# A nanobody against a Mucilaginibacter HD domain-containing protein

The target was an HD domain-containing protein from Mucilaginibacter, possibly a single domain of it.

Target sequence: MSKAALLRDAETYVTQLLSSQLSADMHFHNMVHTRRVVAATKDIVAHSPISKSDARIVEIAAWFHDTGYCYAYAGHEDSSIAIAATFLTQQGMDEGFINKVTGCIRATQMPQNPQNLLEQILCDADLYHLSVPEYTERSALLRREWAIRLKKAYTDREWTQSNISLLTHHTYFTNYGKTVLQKRKLDNIDALLANFPK

Starting nanobody, numbered sequentially along the chain: QVQLQESGGGSVQAGGSLTLSCAASGYTFSRYAMGWFRQAPGKENEGVAAIDLNFGDTTYADSVKGRFTISRDNAKDTVYLRMNSLKPEDTAIYYCASDEFLISLSPGYDYWGQGTQVTVSS

The two are predicted to dock like this:
């Protein structure tokens, strides 16, 4: 199996799975988010000291990391792991390769606890949106998703306080995360503090 | 599955103090909140105080600010409500609640304890 063929097959598989099985009310955790996390993974990989072989592992993990939302909202990581492992077994990948992919997916479970660089890369990619200028728009999508899927409604003050707490306590793991993404995240913290509801 | 057990309720004179405890078990490992709620006879369930178990953020109902303190001991999986300067209007069944999401004084928490009676006599 060529490296390009595996990534292309993973993209095709995940695209078909999410389009056919993912609920339409997944306003944040959808195909757009998956593509953003894959793109974020590539950005972080480009600034990380890893091999092309290891880059493929974390990119595949990025494609599969949220596929479990097709079956469960809470605990989706376990379903994502099972889906990824099944796909990779059918592609003929060995246990060592599969364990590296599923380890990356598992590391994204909150609170994040990555044990190696590949896991750190996916963890930073999964929370890349904390560092983008569109953060408030992305946060609003998540708020809407929680209101529908979890029936959790919060006041503007409660939501903003929680977002400030998350961004303030969160730390990126990779060198690129700590030196580049962290600075961009500070801009979002400042914006949230300046607009804190009374 | 999350299980919550309240303790420390009882009867006190107005101006007295009481500390409630909520022991939790069966957690799944994510961010979560714990809150204290109360229900007086004929009244709706109301939020009293809540705490974020990961970061320690707290919120209080206006009626208890300055008198009640919520705190946590994560090593014991226990949350406390220290109630000072108690008033007869604090008389209620006090419930501990837990959620895997954000702190709130709204009663939309996923898991609830059995409740403990607090009676404040004049």
């Amino acid at each position: 199996m060529s490296k390009a063929a595996l990534l292309r097959d993973a993209e095709t598989y995940v695209t078909q799975l999410l389009s056919s099985q993912l609920s339409a009310d997944m306003h944040f955790h959808n195909m757009v988010h998956t593509r953003r996390v894959v793109a974020a993974t590539k950005d972080i990989v480009a600034h990380s000291p890893i091999s092309k072989s290891d880059a493929r592992i974390v990119e595949i993990a990025a494609w599969f990391h949220d596929t479990g939302y097709c079956y469960a909202y809470a605990g989706h990581e376990d379903s994502s792991i099972a889906i990824a492992a099944t796909f990779l077994t059918q592609q003929g990948m060995d246990e060592g390769f599969i364990n590296k992919v599923t380890g990356c997916i598992r590391a994204t479970q909150m609170p994040q606890n990555p044990q190696n660089l590949l896991e750190q890369i996916l963890c930073d990619a999964d929370l890349y949106h904390l560092s983008v200028p569109e953060y408030t728009e992305r946060s609003a999508l998540l708020r809407r998703e929680w209101a529908i899927r979890l029936k959790k409604a919060y006041t503007d003050r409660e939501w903003t306080q929680s977002n400030i707490s998350l961004l303030t306590h969160h730390t990126y793991f990779t060198n690129y995360g700590k030196t580049v993404l962290q600075k961009r995240k500070l801009d979002n913290i400042d914006a949230l503090l300046a607009n804190f509801p009374k | 599955q999350v299980q919550l057990q309240e303790s420390g309720g009882g009867s006190v004179q107005a101006g007295g103090s009481l500390t409630l405890s909520c022991a939790a078990s069966g957690y799944t490992f994510s961010r979560y909140a714990m809150g204290w709620f109360r229900q007086a006879p004929g009244k709706e369930n109301e939020g009293v105080a809540a705490i974020d178990l990961n970061f320690g953020d707290t919120t209080y109902a206006d009626s208890v600010k300055g008198r009640f303190t919520i705190s946590r001991d994560n090593a014991k999986d226990t949350v406390y409500l220290r109630m000072n300067s108690l008033k007869p209007e604090d008389t209620a069944i006090y419930y501990c609640a837990s959620d895997e999401f954000l702190i709130s004084l709204s009663p939309g928490y996923d898991y609830w304890g059995q409740g403990t009676q607090v009676t404040v006599s004049s």

Every structure and effect on binding described here was a computational prediction, and none was measured.

## CDR3 and the surface around target Trp146

The first candidate combined F101G and S104A. The binder's Phe101 had rested against target Trp146, Leu150 and Lys152, while its Ser104 lay on Tyr154 and hydrogen-bonded to Glu158. The predicted call was reduced binding, and no reliable bound structure emerged. Losing either the ring or the hydroxyl could have been responsible.

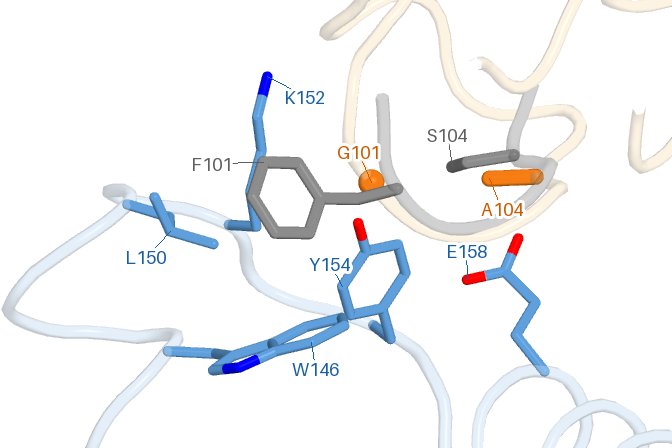
F101G and S104A beside target Trp146, Leu150, Lys152, Tyr154 and Glu158, with old side chains gray, new ones orange and target residues blue. Here and below, any dashes link polar atoms that lie close in one sampled model; the description keeps to bonds found in a majority of the models.

L102N replaced a binder leucine that nestled among target Trp146, Tyr154, Trp159 and Ser162, with a backbone hydrogen bond to Tyr154. This variant's interface was predicted to bind far worse, and its placement was uncertain. Asparagine is close to leucine in size, but its polar amide probably suited those aromatic rings poorly.

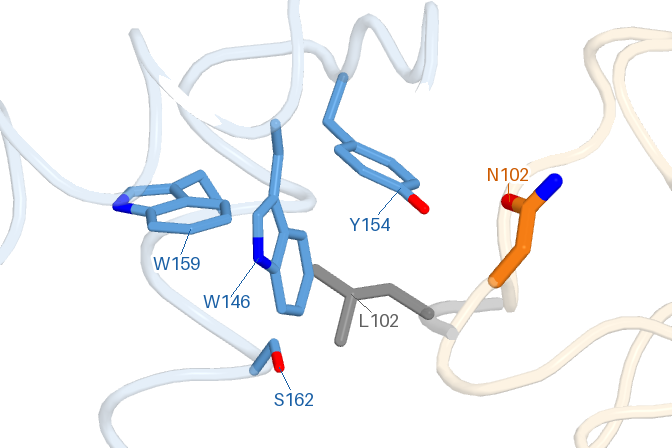
L102N overlaid on the parent's pose, with target Trp146, Tyr154, Trp159 and Ser162.

L102D put aspartate in place of the same leucine in that aromatic pocket. Predicted affinity decreased sharply, again without a dependable pose. Burying a carboxylate means stripping away its water, a cost the pocket was unlikely to repay. Together, the two substitutions suggested that this position needed a nonpolar side chain.

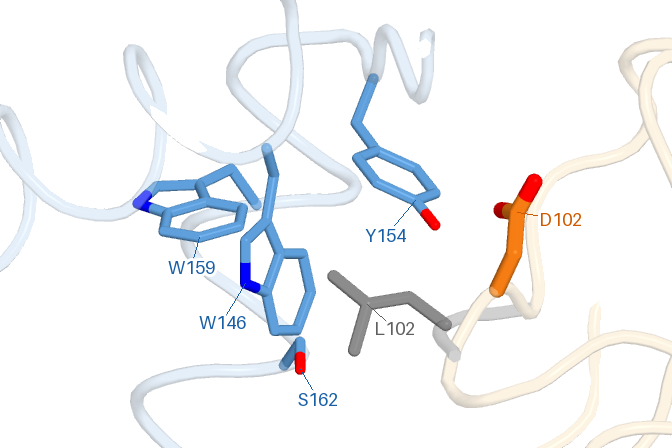
L102D overlaid on the parent's pose, with target Trp146, Tyr154, Trp159 and Ser162.

## CDR3 and its neighboring loops

The next candidate paired F29L with S104I. The binder's Phe29, in CDR1, had no consistent target contact, whereas Ser104 met target Tyr154 and Glu158. The prediction was much weaker binding, with no settled pose. Isoleucine could not offer Glu158 a hydroxyl, but changing Phe29 might also have disturbed the nanobody's own packing.

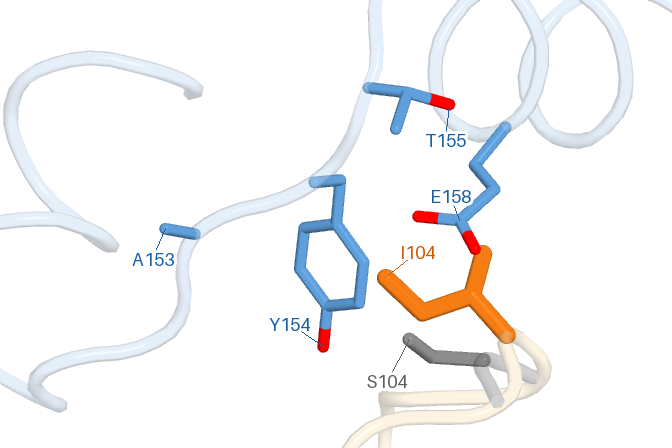
S104I overlaid on the parent's pose, with target Ala153, Tyr154, Thr155 and Glu158.

F29I and G108R came together, changing that same phenylalanine and a binder glycine whose backbone hydrogen-bonded to target Lys152. The modelled interface bound far worse and could not be placed reliably. Arginine may have been repelled by the lysine, although the CDR1 mutation remained an equally possible cause.

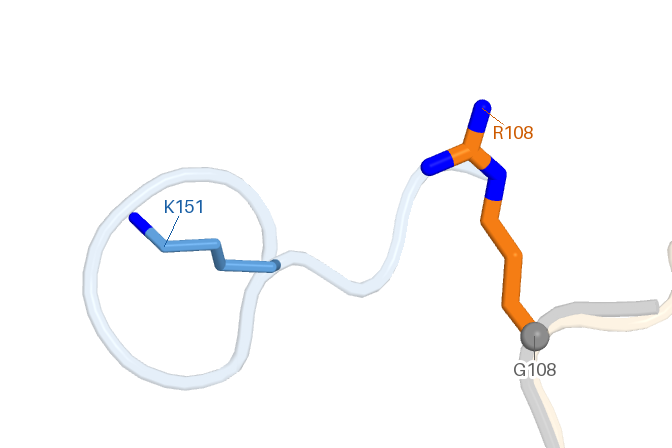
G108R, shown with target Lys151.

L105Y changed a binder leucine that only grazed target Glu158. Expected affinity fell steeply, and the complex had no trustworthy arrangement. So light a contact did not explain the loss, though the larger ring may have disrupted the shape of CDR3.

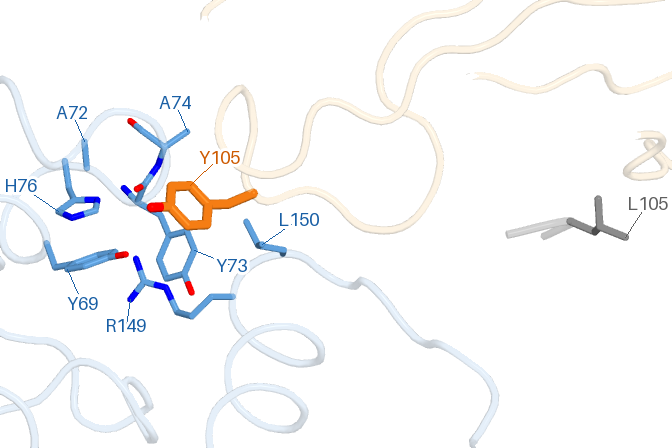
L105Y overlaid on the parent's pose, with target residues including Tyr69, Tyr73, His76, Arg149 and Leu150.

S30Y was combined with F55N. The binder's Ser30 had no lasting target contact, while Phe55, in CDR2, leaned on target His169. The computed verdict was reduced binding, with the docking left uncertain. Removing the ring from His169 was a plausible cause, but the new tyrosine's effect could not be separated from it.

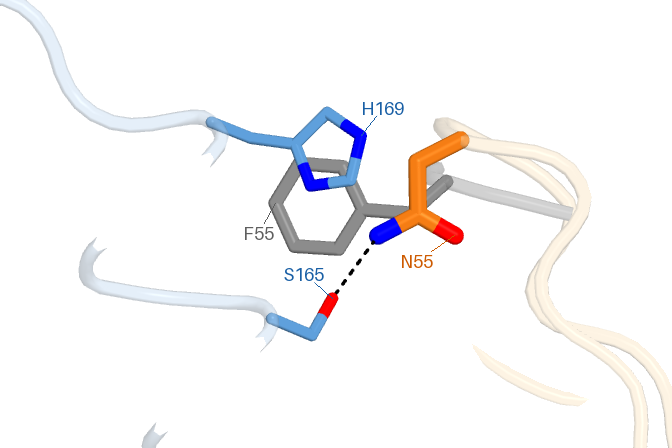
F55N, shown with target Ser165 and His169.

## The CDR3 stretch along target Tyr154

S104T changed only the binder serine that lay against target Tyr154 and hydrogen-bonded to Glu158. The interface was predicted to bind better, and this candidate became the parent sequence. Thr104 kept both interactions. Unlike alanine or isoleucine, it preserved the hydroxyl, and its extra methyl group may have improved the packing or steadied the loop.

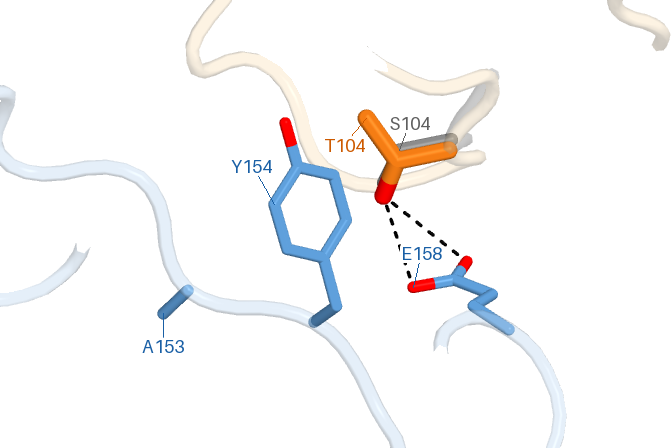
S104T, shown with target Ala153, Tyr154 and Glu158.

I103K replaced a binder isoleucine that brushed target Tyr154, Glu158 and Gln161. Computed affinity decreased greatly, and no convincing pose remained. The nearby glutamate might have seemed a natural partner for lysine, and the contacts gave no clear explanation. Perhaps the branched, nonpolar isoleucine had helped hold its neighbors in position.

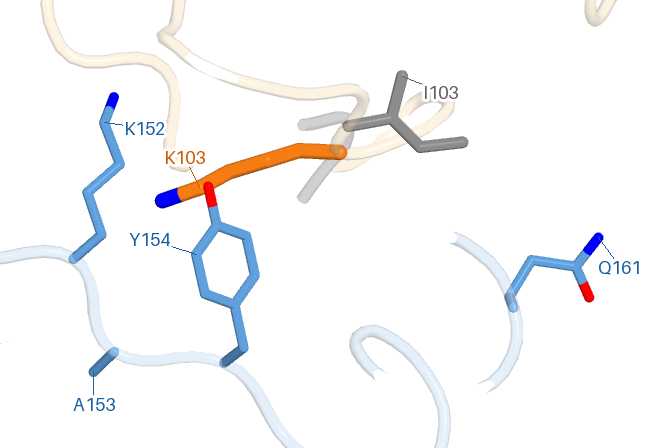
I103K, shown with target Lys152, Ala153, Tyr154 and Gln161.

F101Y added a hydroxyl to the binder ring that rested on target Trp146, Leu150 and Lys152. The predicted call was enhanced binding, so Tyr101 joined Thr104 in the parent sequence. Tyrosine retained the same partners, consistent with a preference for an aromatic ring here. No new hydrogen bond appeared, leaving the gain itself unexplained.

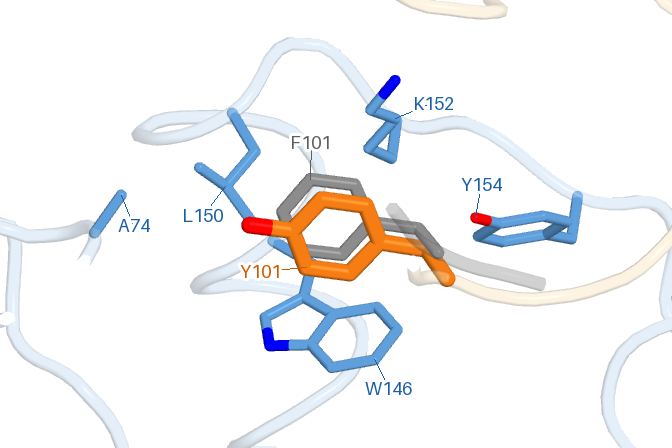
F101Y, shown with target Ala74, Trp146, Leu150, Lys152 and Tyr154.

## CDR2 and the later part of CDR3

F55W enlarged the binder's Phe55, which in the current parent sequence lay against target Ser165, Leu166 and His169. The interface was expected to bind far worse, and the variant had no well-defined placement. Tryptophan's double ring was probably too bulky or wrongly shaped for this patch of helix and loop.

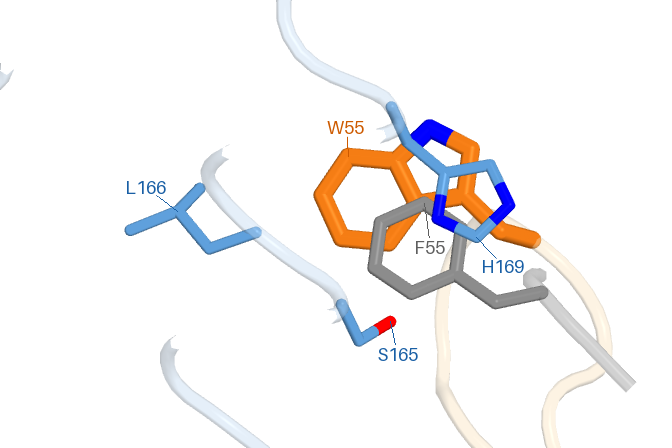
F55W, shown with target Ser165, Leu166 and His169.

N54Q and G108I were introduced together. The binder's Asn54 had no regular target contact, and Gly108 held target Lys152 through its backbone. Predicted affinity increased, and both mutations entered the parent sequence.

Gln54 just reached target Pro111. Ile108 kept the backbone hydrogen bond and added packing against Lys152 and Tyr154, while binder Thr58 gained a backbone hydrogen bond to target Gln161. Lysine's hydrocarbon stem can support a nonpolar neighbor, which might explain why isoleucine suited this spot. Neither mutation was tested alone, however, so the credit belonged to the pair.

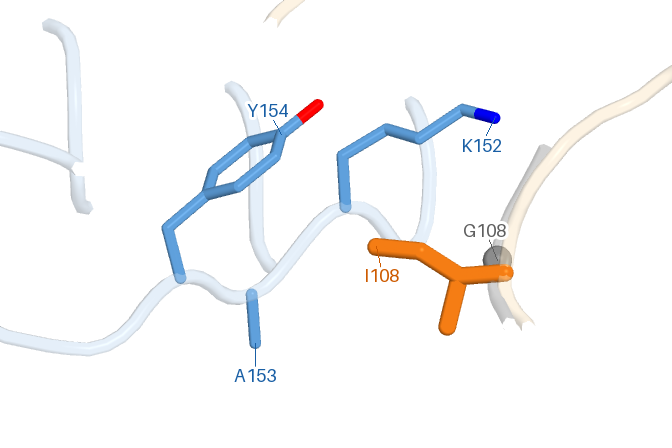
G108I, shown with target Lys152, Ala153 and Tyr154.

L105E changed the binder's Leu105, whose backbone by now hydrogen-bonded to target Glu158. The prediction was a large loss of binding, with no secure pose. Glutamate may have been repelled by Glu158. Since uncharged tyrosine had also fared badly, leucine's particular shape probably mattered too.

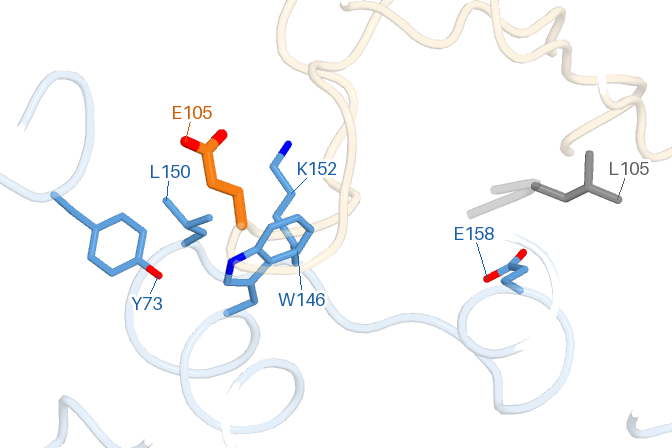
L105E overlaid on the parent's pose, with target Tyr73, Trp146, Leu150, Lys152 and Glu158.

Y109S shortened a binder tyrosine that made only glancing contact with target Lys152. The modelled interface bound much worse, and its geometry was unresolved. That contact hardly accounted for the result, so the ring may instead have supported CDR3 from within the nanobody.

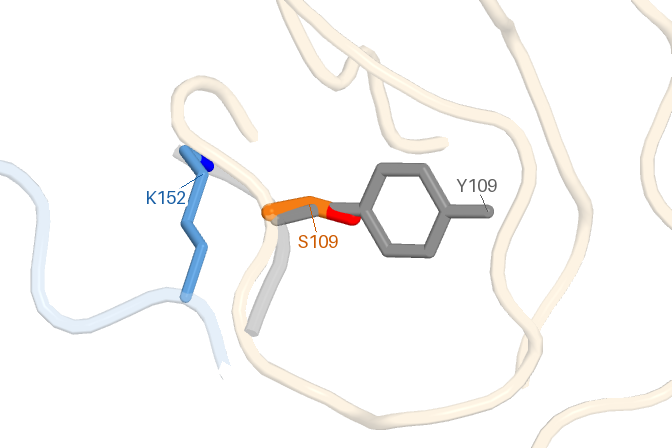
Y109S, shown with target Lys152.

I103T was paired with L105I. The binder's Ile103 had skimmed target Tyr154, Glu158 and Gln161, and Leu105 had its backbone bond to Glu158. Predicted affinity decreased. Thr103 lightly touched Tyr154, Glu158 and Ser162, while Ile105 kept the backbone bond. Such similar contacts did not explain the decline or show which mutation caused it.

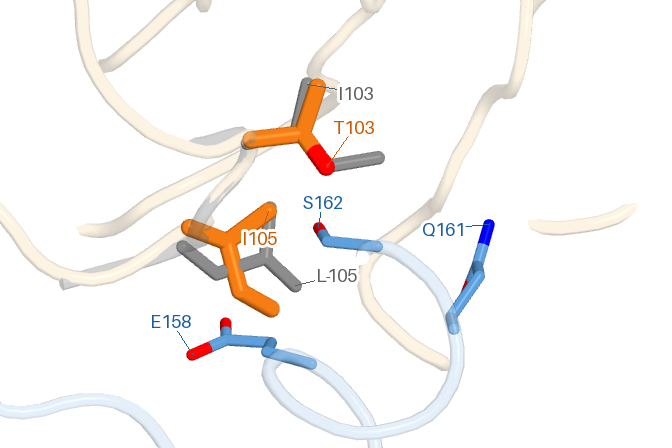
I103T and L105I, shown with target Glu158, Gln161 and Ser162.

## The whole interface

The best design carried N54Q, F101Y, S104T and G108I. It had a confidently modelled interface and was predicted to bind far better than the starting nanobody.

Final sequence: QVQLQESGGGSVQAGGSLTLSCAASGYTFSRYAMGWFRQAPGKENEGVAAIDLQFGDTTYADSVKGRFTISRDNAKDTVYLRMNSLKPEDTAIYYCASDEYLITLSPIYDYWGQGTQVTVSS

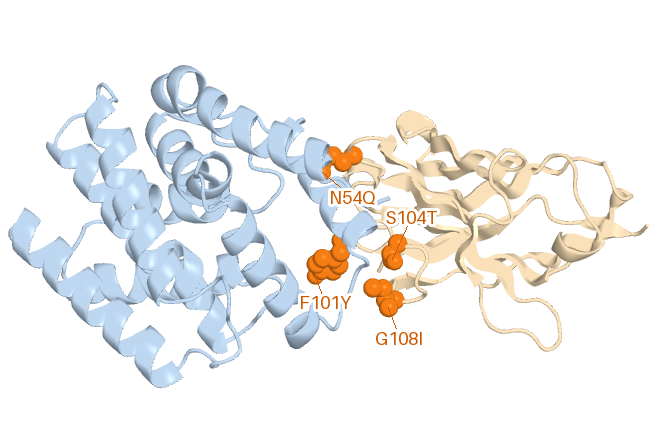
The final complex, with the target pale blue, the binder pale orange and side chains that differ from the start as orange spheres.

The predictions favored a nonpolar core on CDR3. Binder Leu102 filled the pocket formed by target Trp146, Tyr154, Trp159 and Ser162, and an aromatic ring at 101, preferably tyrosine, covered Trp146, Leu150 and Lys152. Position 104 did best with threonine, which could both lie on Tyr154 and hydrogen-bond to Glu158. Isoleucine at 108, adopted together with Gln54, added packing on Lys152 and Tyr154.

Polar contacts surrounded this core. Binder Asp99 and Asp110 formed salt bridges with target Lys152, and the backbone at 102, 105 and 108 bonded to Tyr154, Glu158 and Lys152, respectively. In CDR2, phenylalanine was the favored side chain at 55, against target Ser165, Leu166 and His169. Binder Asp57 and Thr58 hydrogen-bonded to target Ser165 and Gln161, and CDR1's Arg31 rested on Pro111. Arg31, Thr58 and these aspartates were never varied, so their importance was inferred from the structure alone.

The predictions argued against polar side chains at 102, lysine at 103, glutamate or tyrosine at 105, tryptophan at 55 and serine at 109. They also favored keeping Ile103, Leu105 and Tyr109 and, less certainly, Phe29, even though these binder side chains made little or no contact with the target.